Refining a nanobody against L-rhamnose mutarotase

The target was L-rhamnose mutarotase from Cytophagales, an enzyme that interconverts the alpha and beta forms of the sugar L-rhamnose. The site was a largely acidic patch of helices and loops, and the binder was a nanobody of 115 residues. All structures and binding effects described here were computed, not measured.

Target sequence: MQKFTLMLDLKNDPQLIEEYENIHKEIPAYIAKTIKDSGISKMEIFRFENRMVMLIEANDEFSFDEKSKMDSNDPKVVEWETKMAGFQQIIPGTKAGEKWVLAKQIFDL

Starting nanobody: QLQLVESGGGLVQAGGSMRLSCAASRNANFSSMGWHRQAPGKQRELVAKIKAEYTLFADSVKGRFTISRDNTKNTVYLQMNSLKVEDTAVYYCAAFNLDEDKKYWGQGTQVTVSS

A model of the two together, with the target as the first chain:
């Protein structure tokens, strides 16, 4: 079992933030299925101001590279990610081609 | 005691075809099954994987290889067409057991493509 914490910002526009949250009340079933099929068993997104934190739990087979490859070859996922990009803002320091930044764990009690 | 048993390897001429099979020795909740290969002096690489409804192929084999799975027999098949000398390798079956959160490997089967 693997756990990851990722970060991404939203464009700091109250109407766009509200629309983003409304969309996530129920995401398309196809998108949810692709997430589960990749090996993710739990996904939660939290927001404070325009900053987001995503927590995921995944099986030991899960890899970000494999999911990225599967997603980029799936037109429905590409369309979804393009739509989501309209709400999102890349955090300064993010590597080219990435959106969600993997956070480093610095403490575990 | 769970074992993956490969069959179907051997010698084939370039341009030919070969089908590999891999069966699990007992039922298990496999989230994925697939094939890796290792040529002499190279690292083991993914060839093909089937997971839920989707398949993943190495770029070097796309369009030439196909993969299928029979869940009732816990068996995965690799159909290799238009074989090239560079496809020569030991081919390993792999399967991921979701309940154990664990990857299993077969013993490997040699595939040799002669020019």

Residues are numbered sequentially along each chain, not by an antibody scheme. In the starting model, all three of the nanobody's binding loops met at target Glu61. Ser31 and Ser32 of CDR1 hydrogen-bonded to it, Lys49 and Lys51 of CDR2 formed salt bridges with it, and Phe96 of CDR3 lay against it. Elsewhere, the nanobody's Tyr54 and Leu56 rested on target Met70. Each trial introduced substitutions into the best design so far, called the parent sequence.

Trial 1 introduced K49Q+K51Y+L56I, and the variant was predicted to bind more weakly. In the parent sequence, Lys49 had paired with target Glu61 and Glu66, Lys51 had paired with Glu61, and Leu56 had lain across target Glu66, Lys69 and Met70. The variant could not be placed reliably on the target. Removing two positive charges from an acidic site was a plausible cause, but the three substitutions could not be judged separately.

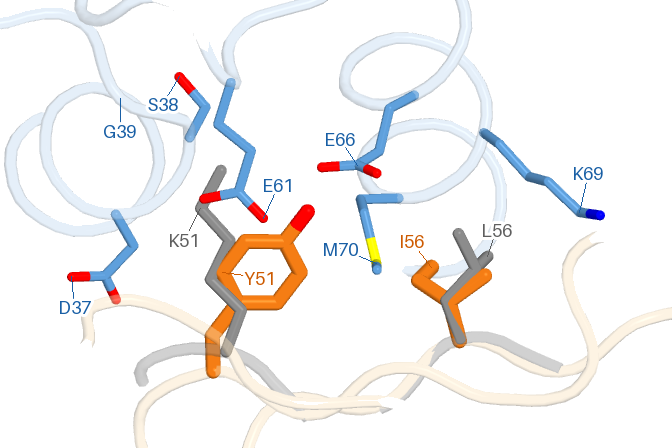
K51Y and L56I are overlaid on the earlier pose near target Glu61, Glu66 and Met70, with old side chains in gray, new ones in orange and target residues in blue. These views use one predicted model apiece and draw its polar contacts as dashes; the text goes by what most predictions agree on, which may be fewer bonds.

In trial 2, K103R was predicted to be advantageous. Lys103 in CDR3 had made no consistent contact, whereas arginine formed a salt bridge with target Glu61, probably helped by its longer reach and broad charged tip. The nanobody's Lys51 gave up its own bridge to Glu61 in the process. This variant became the parent sequence.

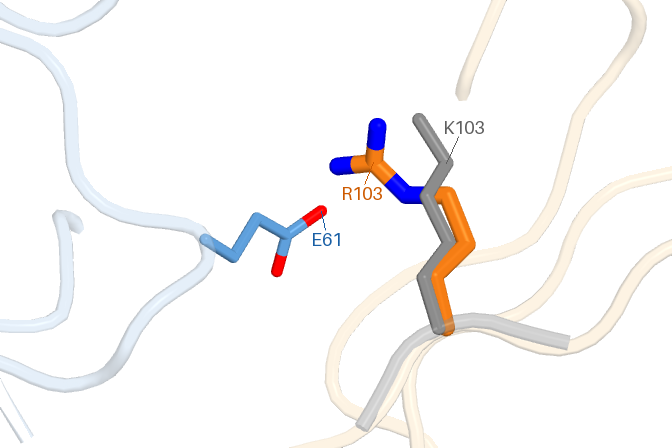
K103R is shown with target Glu61.

Trial 3 tested K49H, which was predicted to be severely damaging. Lys49 had bridged target Glu61 and Glu66, and no dependable binding arrangement emerged without it. Histidine is shorter than lysine and mostly uncharged at neutral pH, so it probably could not satisfy the two carboxylates.

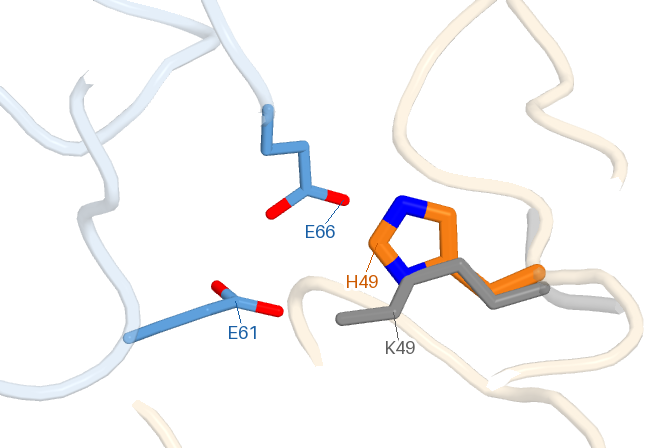
K49H is shown with target Glu61 and Glu66.

With S32F+A52N+D101K in trial 4, the nanobody was predicted to bind much more weakly. Ser32 had hydrogen-bonded to target Glu61, Ala52 had sat against target Asp37, and Asp101 had hydrogen-bonded to the backbone of target Met1 and Asp60. A lysine at 101 might seem a better neighbor for Asp60 than another acid, but the variant's position was too uncertain to show whether it helped, or which substitution did the harm.

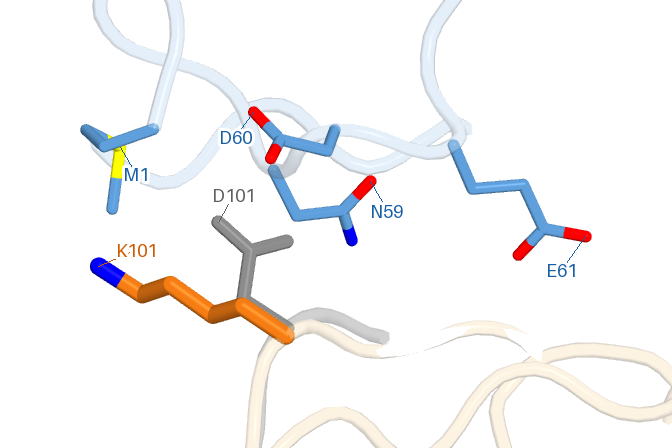
D101K is overlaid on the earlier pose beside target Met1, Asn59, Asp60 and Glu61.

S32Y, in trial 5, was predicted to be highly damaging. The small hydroxyl side chain of Ser32 had bonded to target Glu61, and the tyrosine variant had no convincing fit. Tyrosine also carries a hydroxyl, but at the far end of a large ring, which probably overshot the partner or crowded the neighboring loops.

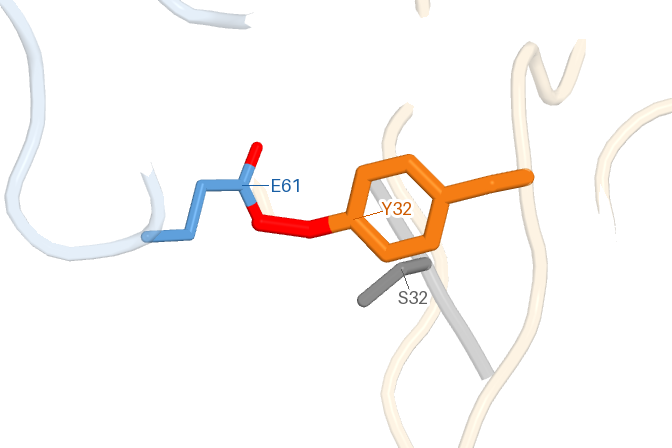
S32Y is shown with target Glu61.

Trial 6 combined S31K+S32Q+F96Y, giving a design predicted to bind far more weakly. It replaced both serines that bonded to target Glu61, along with the phenylalanine that covered target Asn59, Asp60 and Glu61. No new contacts could be trusted. Like the previous two variants, it enlarged residue 32, which fitted a shortage of room there, although the other substitutions may have contributed.

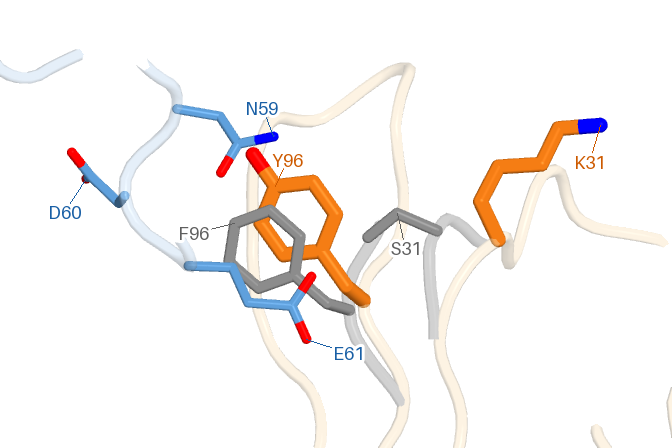
F96Y and S31K are overlaid on the earlier pose near target Asn59, Asp60 and Glu61.

Trial 7 made K51Y alone, and it was predicted to be damaging. In this parent sequence, Lys51 hydrogen-bonded to the backbone of target Ser38, leaned on Ser38 and Glu61, and formed a salt bridge with Glu66. Tyrosine exchanged all of these for contact with target Met70. The nanobody's Lys49 gained some packing against Glu61, apparently too little to compensate.

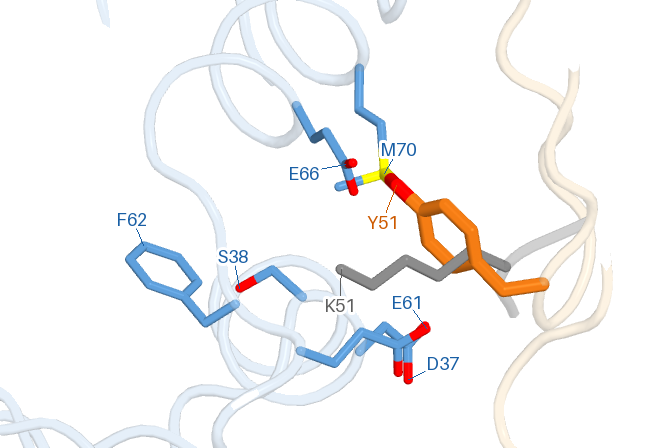
K51Y is shown among target Asp37, Ser38, Glu61, Glu66 and Met70.

Trial 8 made K51I at the same position, and this nanobody was predicted to bind more tightly. Isoleucine also lost the lysine's polar bonds and reached target Met70, but it stayed against target Glu61 too. Since tyrosine had touched Met70 without benefit, the likely difference was shape, with a compact, branched hydrocarbon fitting better than a long aromatic side chain. K51I joined K103R in the parent sequence.

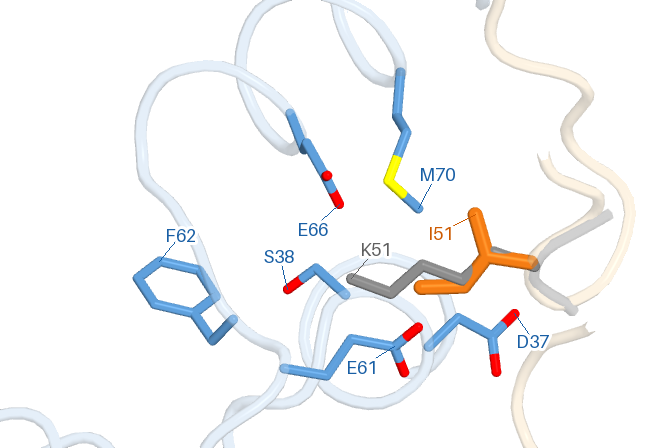
K51I is shown among target Asp37, Ser38, Glu61, Glu66 and Met70.

In trial 9, E53D+D101N+R103H was predicted to be tolerated, leaving binding about unchanged. Asp53 formed a salt bridge with target Lys33, which Glu53 had only grazed. Asn101 removed a negative charge beside target Asp60 and hydrogen-bonded to it, but lost the contacts with target Met1 and Asn59. His103 brushed target Asp60 and Glu61, replacing an arginine that itself only skimmed Glu61 in this parent's model. Gains and losses may have cancelled, and the substitutions were not kept.

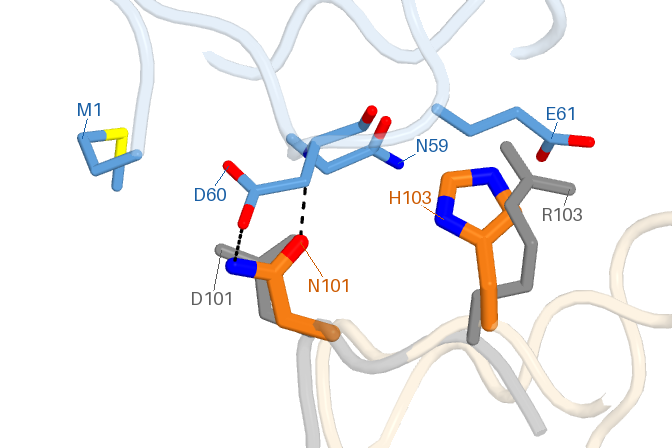
D101N and R103H are shown with target Met1, Asn59, Asp60 and Glu61.

The Y54R variant of trial 10 was predicted to bind about as tightly as the parent sequence. Tyr54 had rested on target Met70 and hydrogen-bonded to Asp74. Arginine kept the Met70 contact, added target Thr34, and formed salt bridges with Asp71 and Asp74. Nearby, the nanobody's Ile51 took over from Ala52 against target Asp37. The new bridges brought no clear gain, perhaps because charged groups must shed water to pair, and the parent sequence was unchanged.

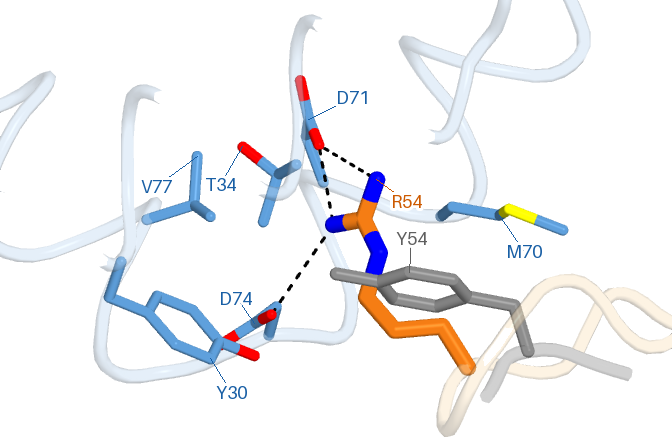
Y54R is shown with target Thr34, Met70, Asp71 and Asp74.

Trial 11 introduced Y54R+T55W+F96H, a combination predicted to be advantageous. Arg54 made the same contacts as in trial 10. Trp55 only brushed target Met70, where Thr55 had made no stable contact, and His96 stayed against target Glu61 while losing the phenylalanine's contacts with Asn59 and Asp60. The nanobody's Leu46 and Lys49 gained packing against target Glu66, as did Ile51 against Asp37, while the hydrogen bonds from Ser31 to Glu61 and from Asp101 to Met1 disappeared.

Because Y54R alone had been neutral, the gain seemed to need at least one of its companions, possibly through a small shift in how the nanobody sat. All three substitutions entered the parent sequence.

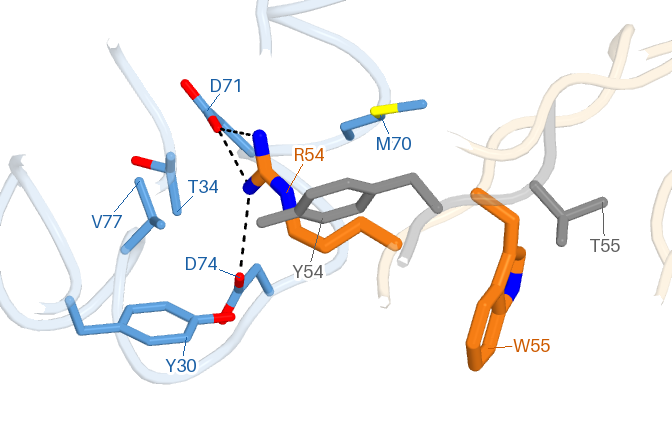
Y54R and T55W are shown with target Thr34, Met70, Asp71 and Asp74.

With L56Y in trial 12, the nanobody was predicted to bind much more weakly. Leu56 had nestled against target Glu66 and Met70. Tyrosine kept Met70, lost Glu66, and gained both packing and a hydrogen bond with target Lys69. These contacts did not explain so large a loss, though the rigid ring may have been too bulky for the space.

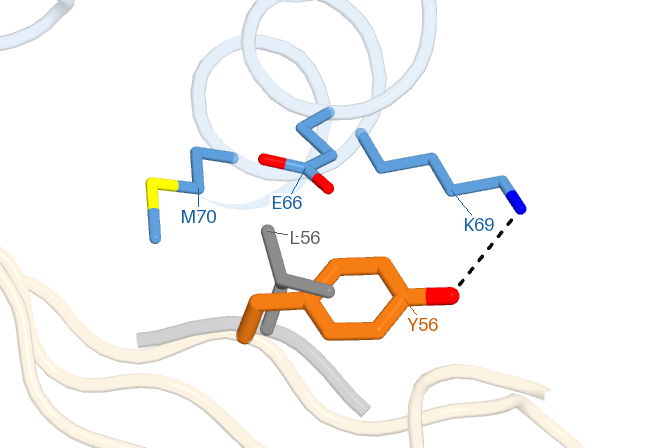
L56Y is shown with target Glu66, Lys69 and Met70.

Trial 13 tested A52N+H96F+R103K, which was predicted to be damaging. Locally, each change looked reasonable: Asn52 turned a packing contact with target Asp37 into a hydrogen bond, Phe96 stayed against target Glu61, and Lys103 retained the salt bridge to it. Elsewhere, however, the nanobody lost Ser32's hydrogen bond to Glu61, Lys49's packing against Glu66, and a salt bridge that Glu53 made with target Lys33 in the parent sequence. Those indirect losses may have explained the result, but they could not be traced to one substitution.

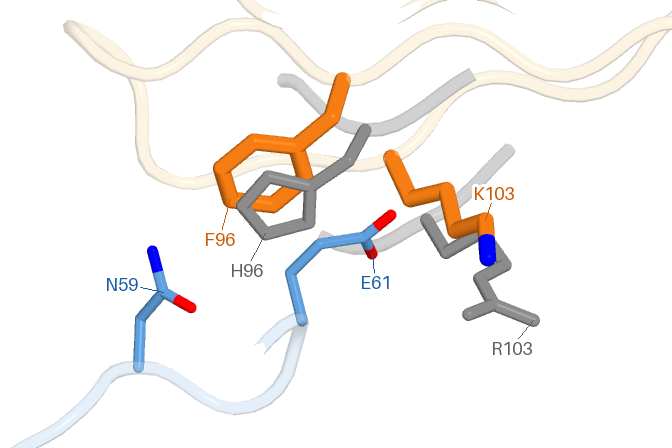
H96F and R103K are shown with target Asn59 and Glu61.

In trial 14, A52G+R54Y+W55T gave a variant predicted to bind far more weakly. It removed the Ala52 methyl group that touched target Asp37, the Arg54 bridges to target Asp71 and Asp74, and the glancing contact of Trp55 with Met70. Its placement on the target was unresolved. Tyr54 and Thr55 had served in earlier parents, which cast suspicion on the flexible glycine, but they had not been paired with His96 before, so the cause remained open.

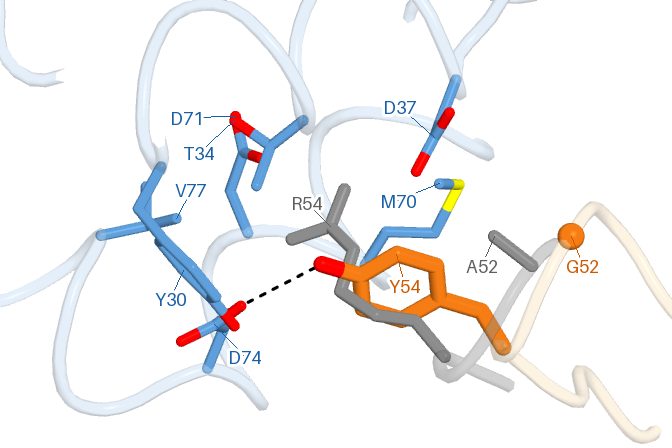
R54Y and A52G are shown with target Thr34, Asp37, Met70, Asp71 and Asp74.

R103Y, in trial 15, was predicted to be damaging. The arginine's salt bridge with target Glu61 became a hydrogen bond from tyrosine. The partner was still within reach, which suggested that a neutral donor did not fully replace arginine's charged group.

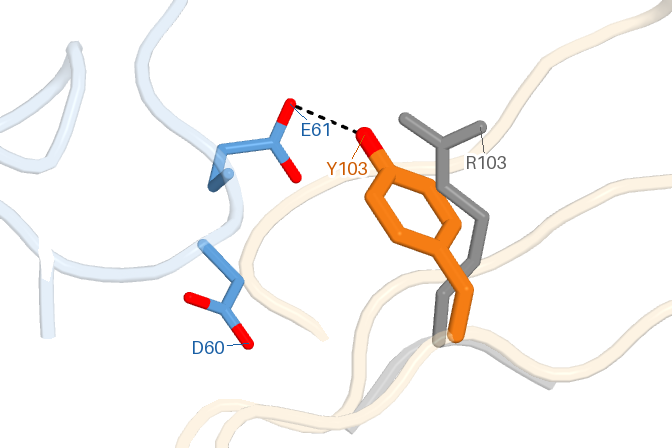
R103Y is shown with target Asp60 and Glu61.

Trial 16 made R54G, and the design was predicted to bind much more weakly. Glycine removed the side chain that had lain along target Thr34 and Met70 and paired with Asp71 and Asp74, and no reliable complex was found. Since uncharged tyrosine had matched arginine in trial 10, lost packing or a looser loop seemed a better explanation than lost charge alone.

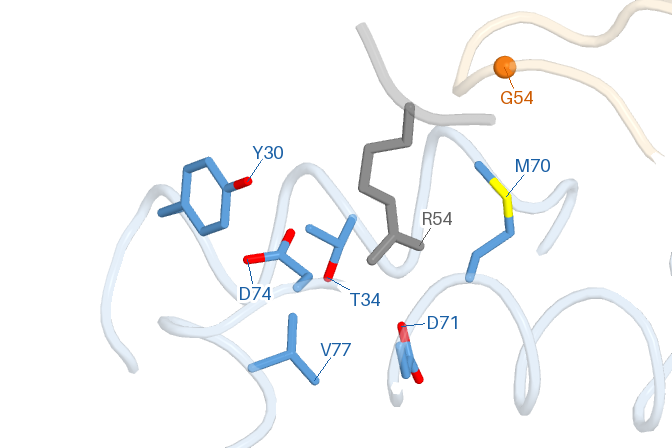
R54G is shown with target Thr34, Met70, Asp71 and Asp74.

The best design overall came from trial 11 and carried K51I+Y54R+T55W+F96H+K103R. It was predicted to bind much more tightly than the starting nanobody, with moderate confidence in the modelled interface.

Final nanobody: QLQLVESGGGLVQAGGSMRLSCAASRNANFSSMGWHRQAPGKQRELVAKIIAERWLFADSVKGRFTISRDNTKNTVYLQMNSLKVEDTAVYYCAAHNLDEDKRYWGQGTQVTVSS

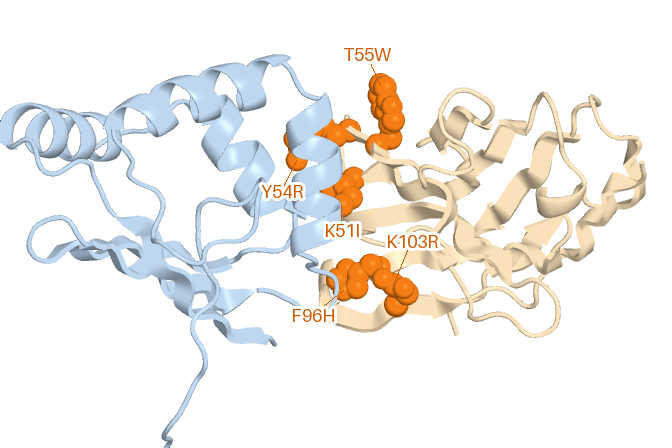
The whole final complex is shown with the target in pale blue, the nanobody in pale orange and the side chains that differ from the start as orange spheres.

Taken together, the predictions favored a binder that surrounded target Glu61 with positive charges and hydrogen-bond donors: lysine at 49, which also reached target Glu66, arginine at 103, and a small serine at 32. Around target Met70, they favored compact hydrophobic side chains, with isoleucine at 51 and leucine at 56. Position 54 suited a large residue, arginine or tyrosine, that could lie along Met70 and offer a polar tip to target Asp74. Trp55 and His96 were supported only as part of a combination, and Ala52 was never changed on its own.

The substitutions to avoid, according to the predictions, were bulky residues at 32, histidine at 49, tyrosine at 51, 56 or 103, and glycine at 54. Although the site was acidic, positive charge helped only in particular places, and at position 51 a hydrocarbon of suitable size was predicted to serve better than a lysine.